# Mutating a minibinder against an HPt domain-containing protein

The target, an HPt domain-containing protein from Sphingomonadales: MNHDRNLFVHAEMLKLLDGLPAELVGQHPLQFLMHLDHVRQKATQYGLAALRDLSCILETALQPALETGGATTIARTYLEAMRATLDCDEMNPAMTEALMANVALRLGGQP

The starting 81-residue minibinder: MSRALRRLVRRYDGREEELRPDADRLSVRESYARKLAEVERAAEGADPEEQRAVEAILEVLLRNFMRHLFELARRERRRAA

Folding the sequences together gives this model.
Amino acid sequence: MNHDRNLFVHAEMLKLLDGLPAELVGQHPLQFLMHLDHVRQKATQYGLAALRDLSCILETALQPALETGGATTIARTYLEAMRATLDCDEMNPAMTEALMANVALRLGGQP
Amino acid sequence: MSRALRRLVRRYDGREEELRPDADRLSVRESYARKLAEVERAAEGADPEEQRAVEAILEVLLRNFMRHLFELARRERRRAA
């Protein structure tokens, strides 16, 4: 039961993430942000806490980046981390922290 | 310029929409999806001058949407506190 539900949920979320290529943030930023909020909503519905949190952090990071530049790089980095949360059947806090540290390192931030 | 596009230019000419006190994220996202669809319909067949107007409208919608998302996040933090 839970295994089959996880496969369905992860497949649906991967389909939604396919609708969010990083390049879209530069081409159609309003559409990107609306699709990102939809991902956050579904992650919340399915109890995917790490994916929800990364979606919120990406939304927040894009606010200044859409004004100053670098939005595509930021989006790509977070979207890769978001996809990585779906490669595990179970995300624990240590795995989430590792993903967040990796994002910070790739964006030139402190781990 | 088409009548529909002139109406949209006037609607979004520097005005900021306030977020309703009872707004939630789903209703805001649905509202902006409708706004975007309206602009896209008005943009069909746009000549270069009309396309510049469309781009200006889309920039206003983007700024308003970002401001509304920021305000919704602030409201959520206040409710959680």

The target's helical site combines a hydrophobic patch (P29, L30, L33, M34) with polar and charged residues, including D37, H38, R40, Q41, E59 and Q63. The binder faces it with helix 2 (R25, R29, L36) and helix 3 (L61, L62, F65, M66, L69).

All structures and binding effects here are computed, not measured. Each trial mutates the reference, the best binder so far, initially the starting design.

## Trial 1: R20F/M66A

Problem: Loop residue R20 has no stable target contact, while M66 rests against target L33 and Q63. What does R20F/M66A do?

Solution: Predicted affinity decreases sharply, with no reliable bound structure. Alanine may leave a gap, but the mutations' effects cannot be separated.

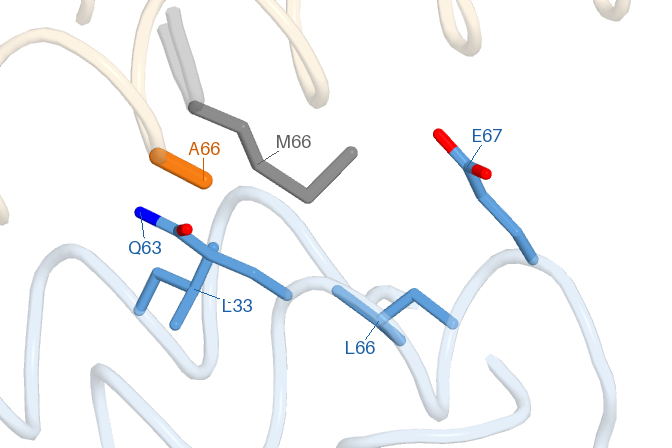
M66A beside target L33 and Q63, with the old side chain gray, the new orange and target residues blue. Only one of the repeated predictions is pictured each time, with dashes for its possible hydrogen bonds; the text counts only contacts that most of the models share.

## Trial 2: L62A

Problem: Binder L62 sits against target P29 and L30. How does L62A fare?

Solution: It is expected to hurt greatly. The binder cannot be confidently placed, suggesting that this patch needs leucine's nonpolar bulk.

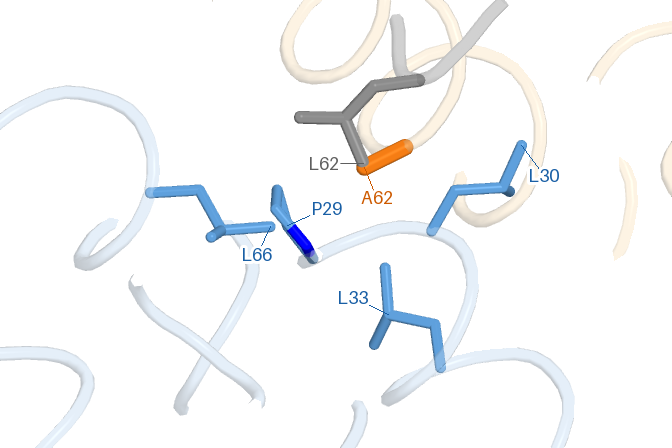
L62A near target P29 and L30.

## Trial 3: M66Q

Problem: M66 touches target L33 and Q63. What if M66Q makes it polar?

Solution: The mutation is predicted to strengthen binding and joins the reference. Glutamine keeps both contacts and, being similar in length, may suit this partly polar edge.

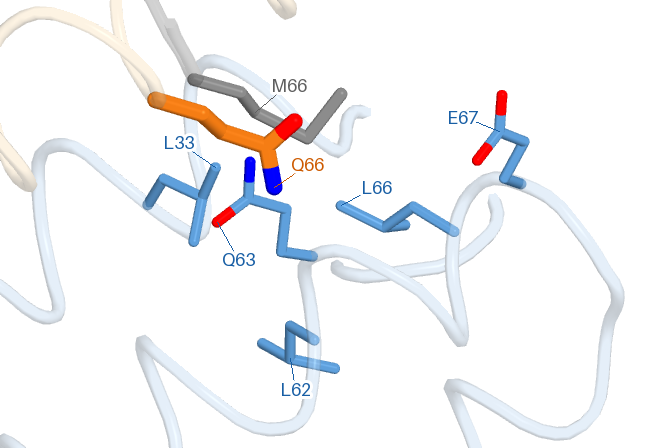
M66Q beside target L33 and Q63.

## Trial 4: R29Q

Problem: R29 forms a salt bridge with target D37, hydrogen-bonds to target Q41 and lies against target M34 and H38. What follows from R29Q?

Solution: This is a predicted loss. Shorter, neutral glutamine only grazes those four residues, the likely cause. Binder Y32 gains contact with target M34, while binder L36 leaves target L30.

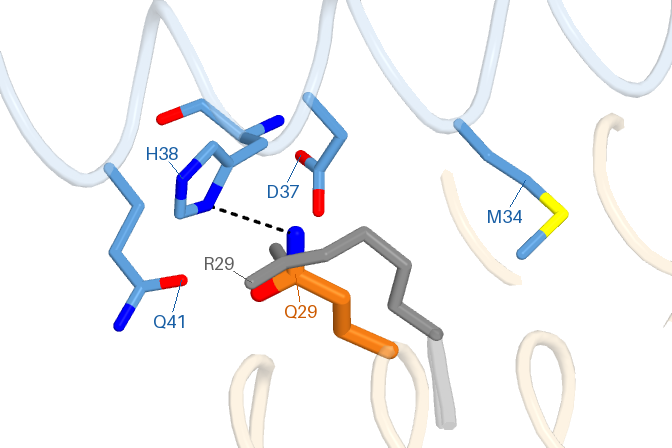
R29Q among target M34, D37, H38 and Q41.

## Trial 5: R29S/Q66Y

Problem: R29 pairs with target D37, and Q66 contacts target L33 and Q63. How does R29S/Q66Y compare?

Solution: The pair is predicted to weaken binding greatly, and no convincing complex emerges. Serine cannot form the salt bridge and tyrosine may crowd its neighbors, so either could contribute.

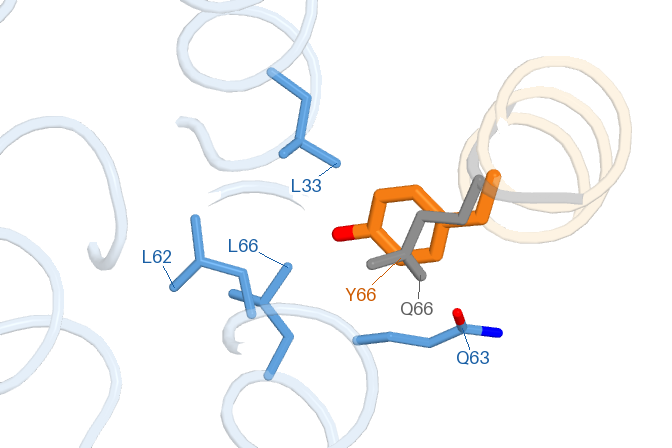
Q66Y overlaid on the reference pose, near target L33 and Q63.

## Trial 6: R25H/R29W

Problem: R25 and R29 both form salt bridges with target D37. What happens with R25H/R29W?

Solution: The predicted loss is large, and the binder's placement is uncertain. Exchanging both arginines for rings probably leaves that aspartate without a charged partner.

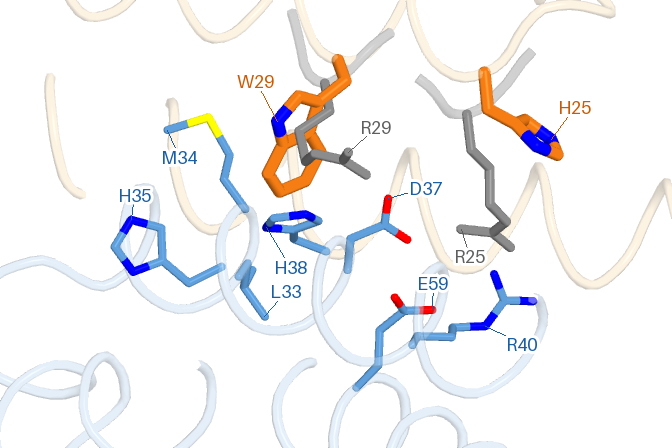
R25H/R29W overlaid on the reference pose, around target D37, R40 and E59.

## Trial 7: F65P/E76R

Problem: F65 covers target L30, L33 and M34, while E76, farther along helix 3, skims target R40. What does F65P/E76R change?

Solution: It is expected to reduce affinity severely, with no dependable binding arrangement. Proline may disrupt the helix, and the new arginine could repel target R40.

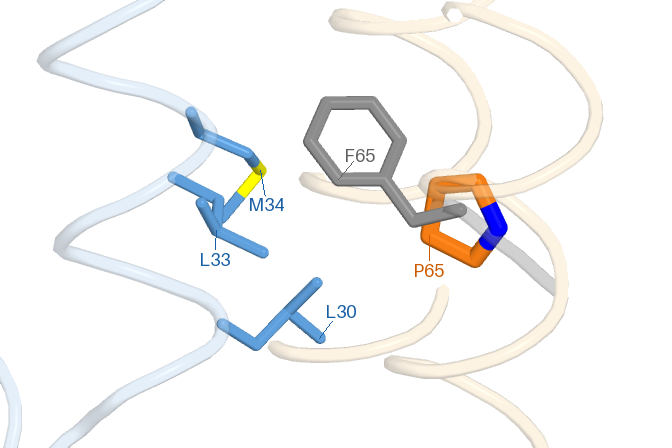
F65P overlaid on the reference pose, facing target L30, L33 and M34.

## Trial 8: R29H

Problem: R29 engages target M34, D37, H38 and Q41. What is the effect of R29H?

Solution: Predicted affinity decreases steeply. Histidine touches target M34 and hydrogen-bonds to target D37, apparently a poor substitute for arginine's charge and reach.

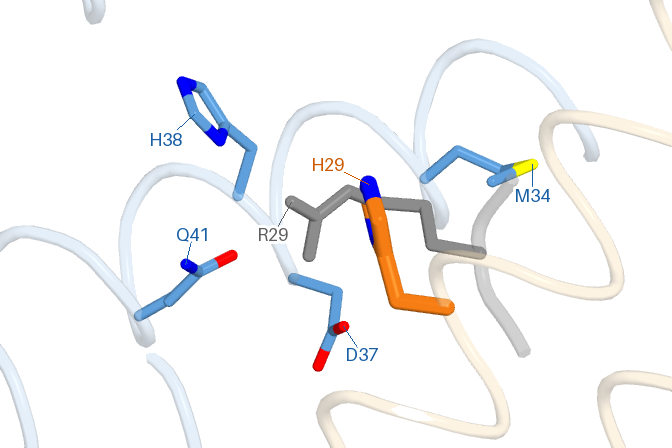
R29H among target M34, D37, H38 and Q41.

## Trial 9: A33R/L36I

Problem: On helix 2, A33 brushes target M34 and L36 meets target L30. How does A33R/L36I fare?

Solution: It is expected to hurt substantially. Yet both new residues contact target M34, I36 retains target L30, and binder E40 gains a hydrogen bond to target Q31. These contacts do not explain the result.

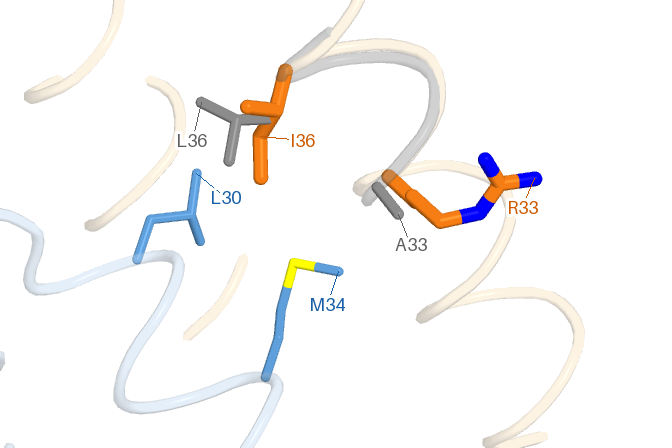
A33R/L36I beside target L30 and M34.

## Trial 10: F65L

Problem: The F65 ring spans target L30, L33 and M34. What does F65L do?

Solution: It is predicted to weaken binding. Leucine keeps both target leucines but misses target M34, probably because it is smaller.

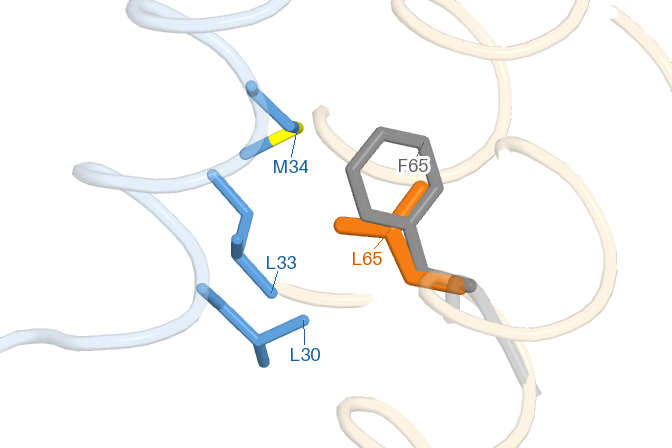
F65L facing target L30, L33 and M34.

## Trial 11: Q66M/F70R

Problem: Q66 touches target L33 and Q63, while F70 on helix 3 has no consistent partner. What comes of Q66M/F70R?

Solution: The pair is expected to enhance affinity, and this variant becomes the reference. The restored methionine keeps both contacts, R70 hydrogen-bonds to target Q63, and binder R25 regains a salt bridge with target E59. Since methionine alone ranked below glutamine, F70R probably drives the gain.

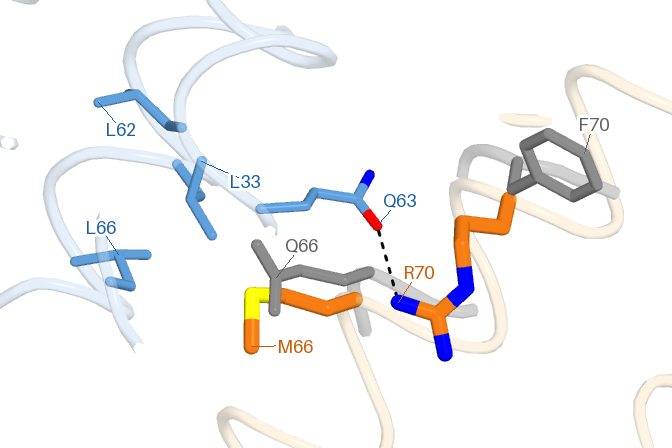
Q66M/F70R near target L33 and Q63.

## Trial 12: F65L

Problem: F65 still covers target L30, L33 and M34. How does F65L behave in the new reference?

Solution: Again there is a predicted loss. Leucine misses target M34, supporting the size explanation, and binder R63 loses its salt bridge with target E67.

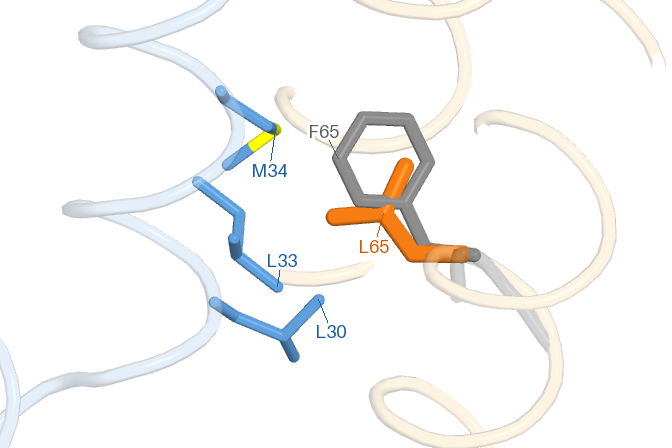
F65L beside target L30, L33 and M34.

## Trial 13: R29V/A33P

Problem: R29 bridges to target D37, and A33 lightly touches target M34. What about R29V/A33P?

Solution: Predicted affinity decreases greatly, leaving no trustworthy pose. Valine removes the charge and proline may distort helix 2, though their shares are unknown.

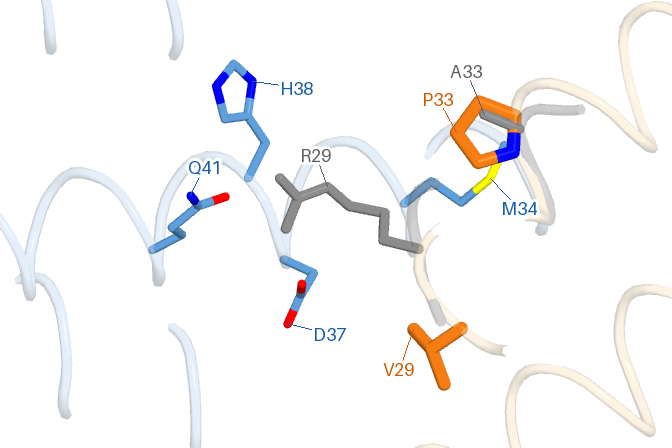
R29V/A33P overlaid on the reference pose, near target M34 and D37.

## Trial 14: R29Q

Problem: R29 contacts target M34, D37, H38 and Q41. What does R29Q do with binder R70 present?

Solution: This time the predicted loss is large. Glutamine makes only a hydrogen bond to the backbone of target M34, which seemingly cannot replace the salt bridge and packing.

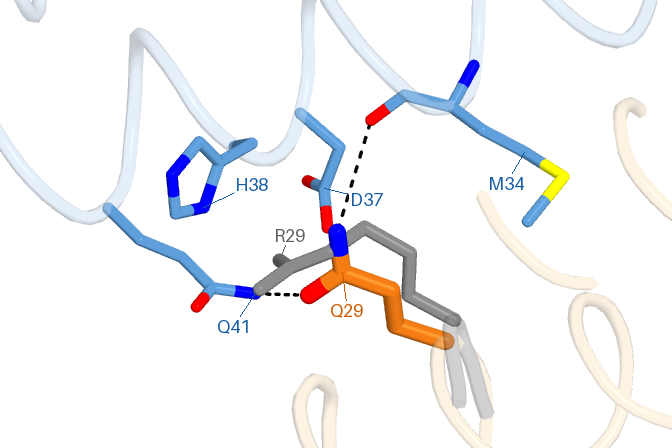
R29Q among target M34, D37, H38 and Q41.

## Trial 15: R70K

Problem: R70 lies against target Q63 and hydrogen-bonds to it. How does R70K compare?

Solution: Predicted affinity is about unchanged, so the reference keeps R70. Lysine scarcely reaches target Q63, suggesting that positive charge or removal of phenylalanine matters more than the hydrogen bond.

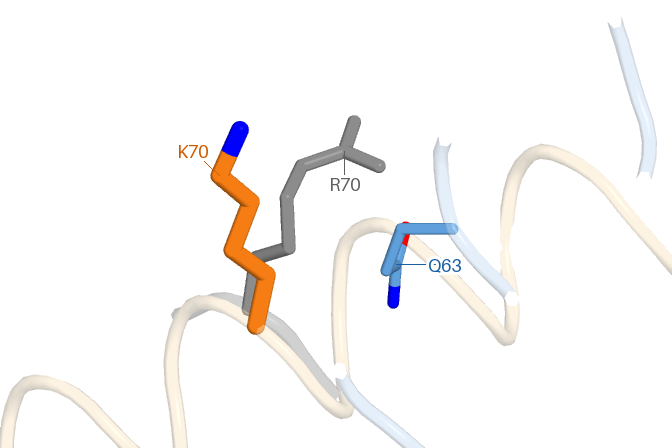
R70K beside target Q63.

## Trial 16: Y32W/F65M

Problem: Y32 on helix 2 grazes target M34, while F65 spans target L30, L33 and M34. What follows from Y32W/F65M?

Solution: The pair is expected to reduce affinity sharply, and the bound arrangement is unresolved. Losing the flat ring at 65, crowding at 32, or both could be responsible.

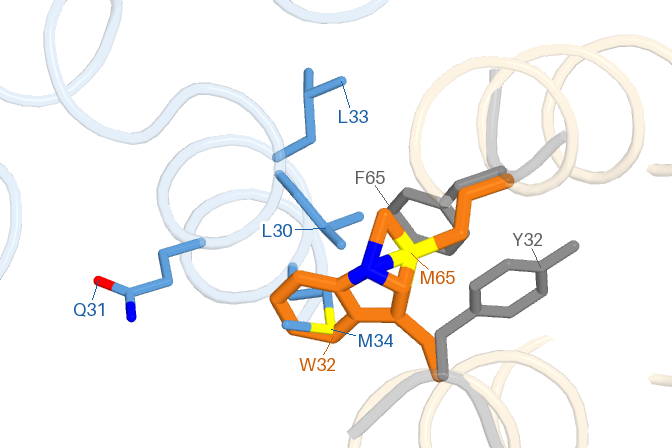
Y32W/F65M overlaid on the reference pose, near target L30, L33 and M34.

## Trial 17: A33L/L69K

Problem: A33 skims target M34, and L69 rests against target E59. What does A33L/L69K do?

Solution: It is predicted to weaken binding greatly. The new leucine contacts target M34 and K69 forms salt bridges with target D37 and E59, but binder R29 loses its packing on target M34 and its bridge to target D37. The newcomers may be competing with R29.

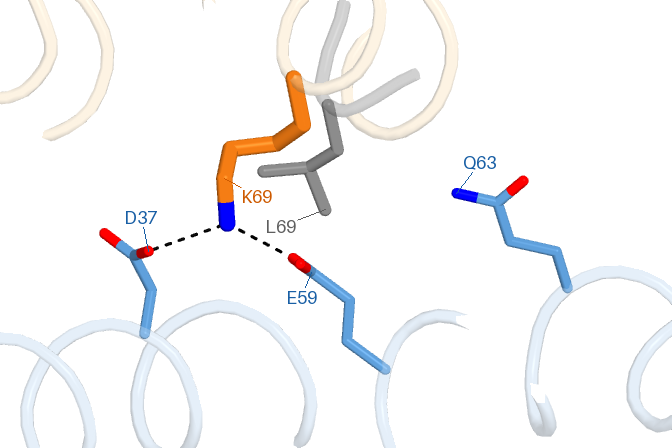
L69K near target D37, E59 and Q63.

## The final design

The best design overall comes from trial 11: MSRALRRLVRRYDGREEELRPDADRLSVRESYARKLAEVERAAEGADPEEQRAVEAILEVLLRNFMRHLRELARRERRRAA

Because position 66 returns to methionine, F70R is the only difference from the start. It gives a large predicted gain over that design, with a confidently modelled interface.

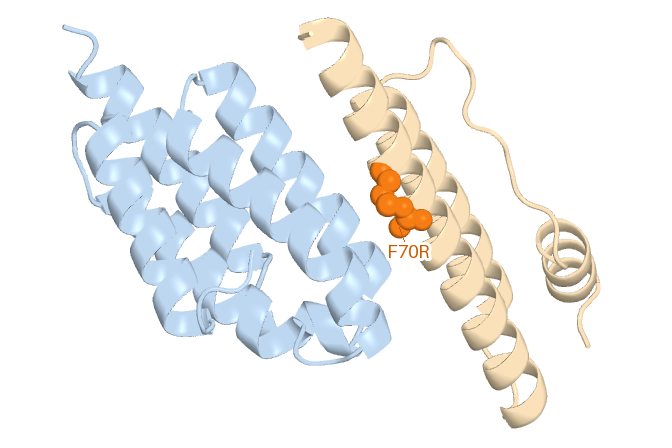
The final complex, with the target pale blue, the binder pale orange and F70R as orange spheres.

## What this target wants

On binder helix 2, the predictions favor long, positive side chains facing target D37: R25 and especially R29, where every replacement tried brings a predicted loss. R25 is changed only alongside R29, so its own role is less certain.

On helix 3, they favor leucine at 62 and phenylalanine at 65 over the target's hydrophobic patch. Position 66 accepts methionine or glutamine, and position 70 suits arginine or lysine.

The predictions argue against shrinking binder residues 62 and 65 or disturbing R29, even in exchange for new salt bridges. Helical prolines and extra bulk at binder positions 32 and 33 also look risky, though that evidence comes only from paired mutations.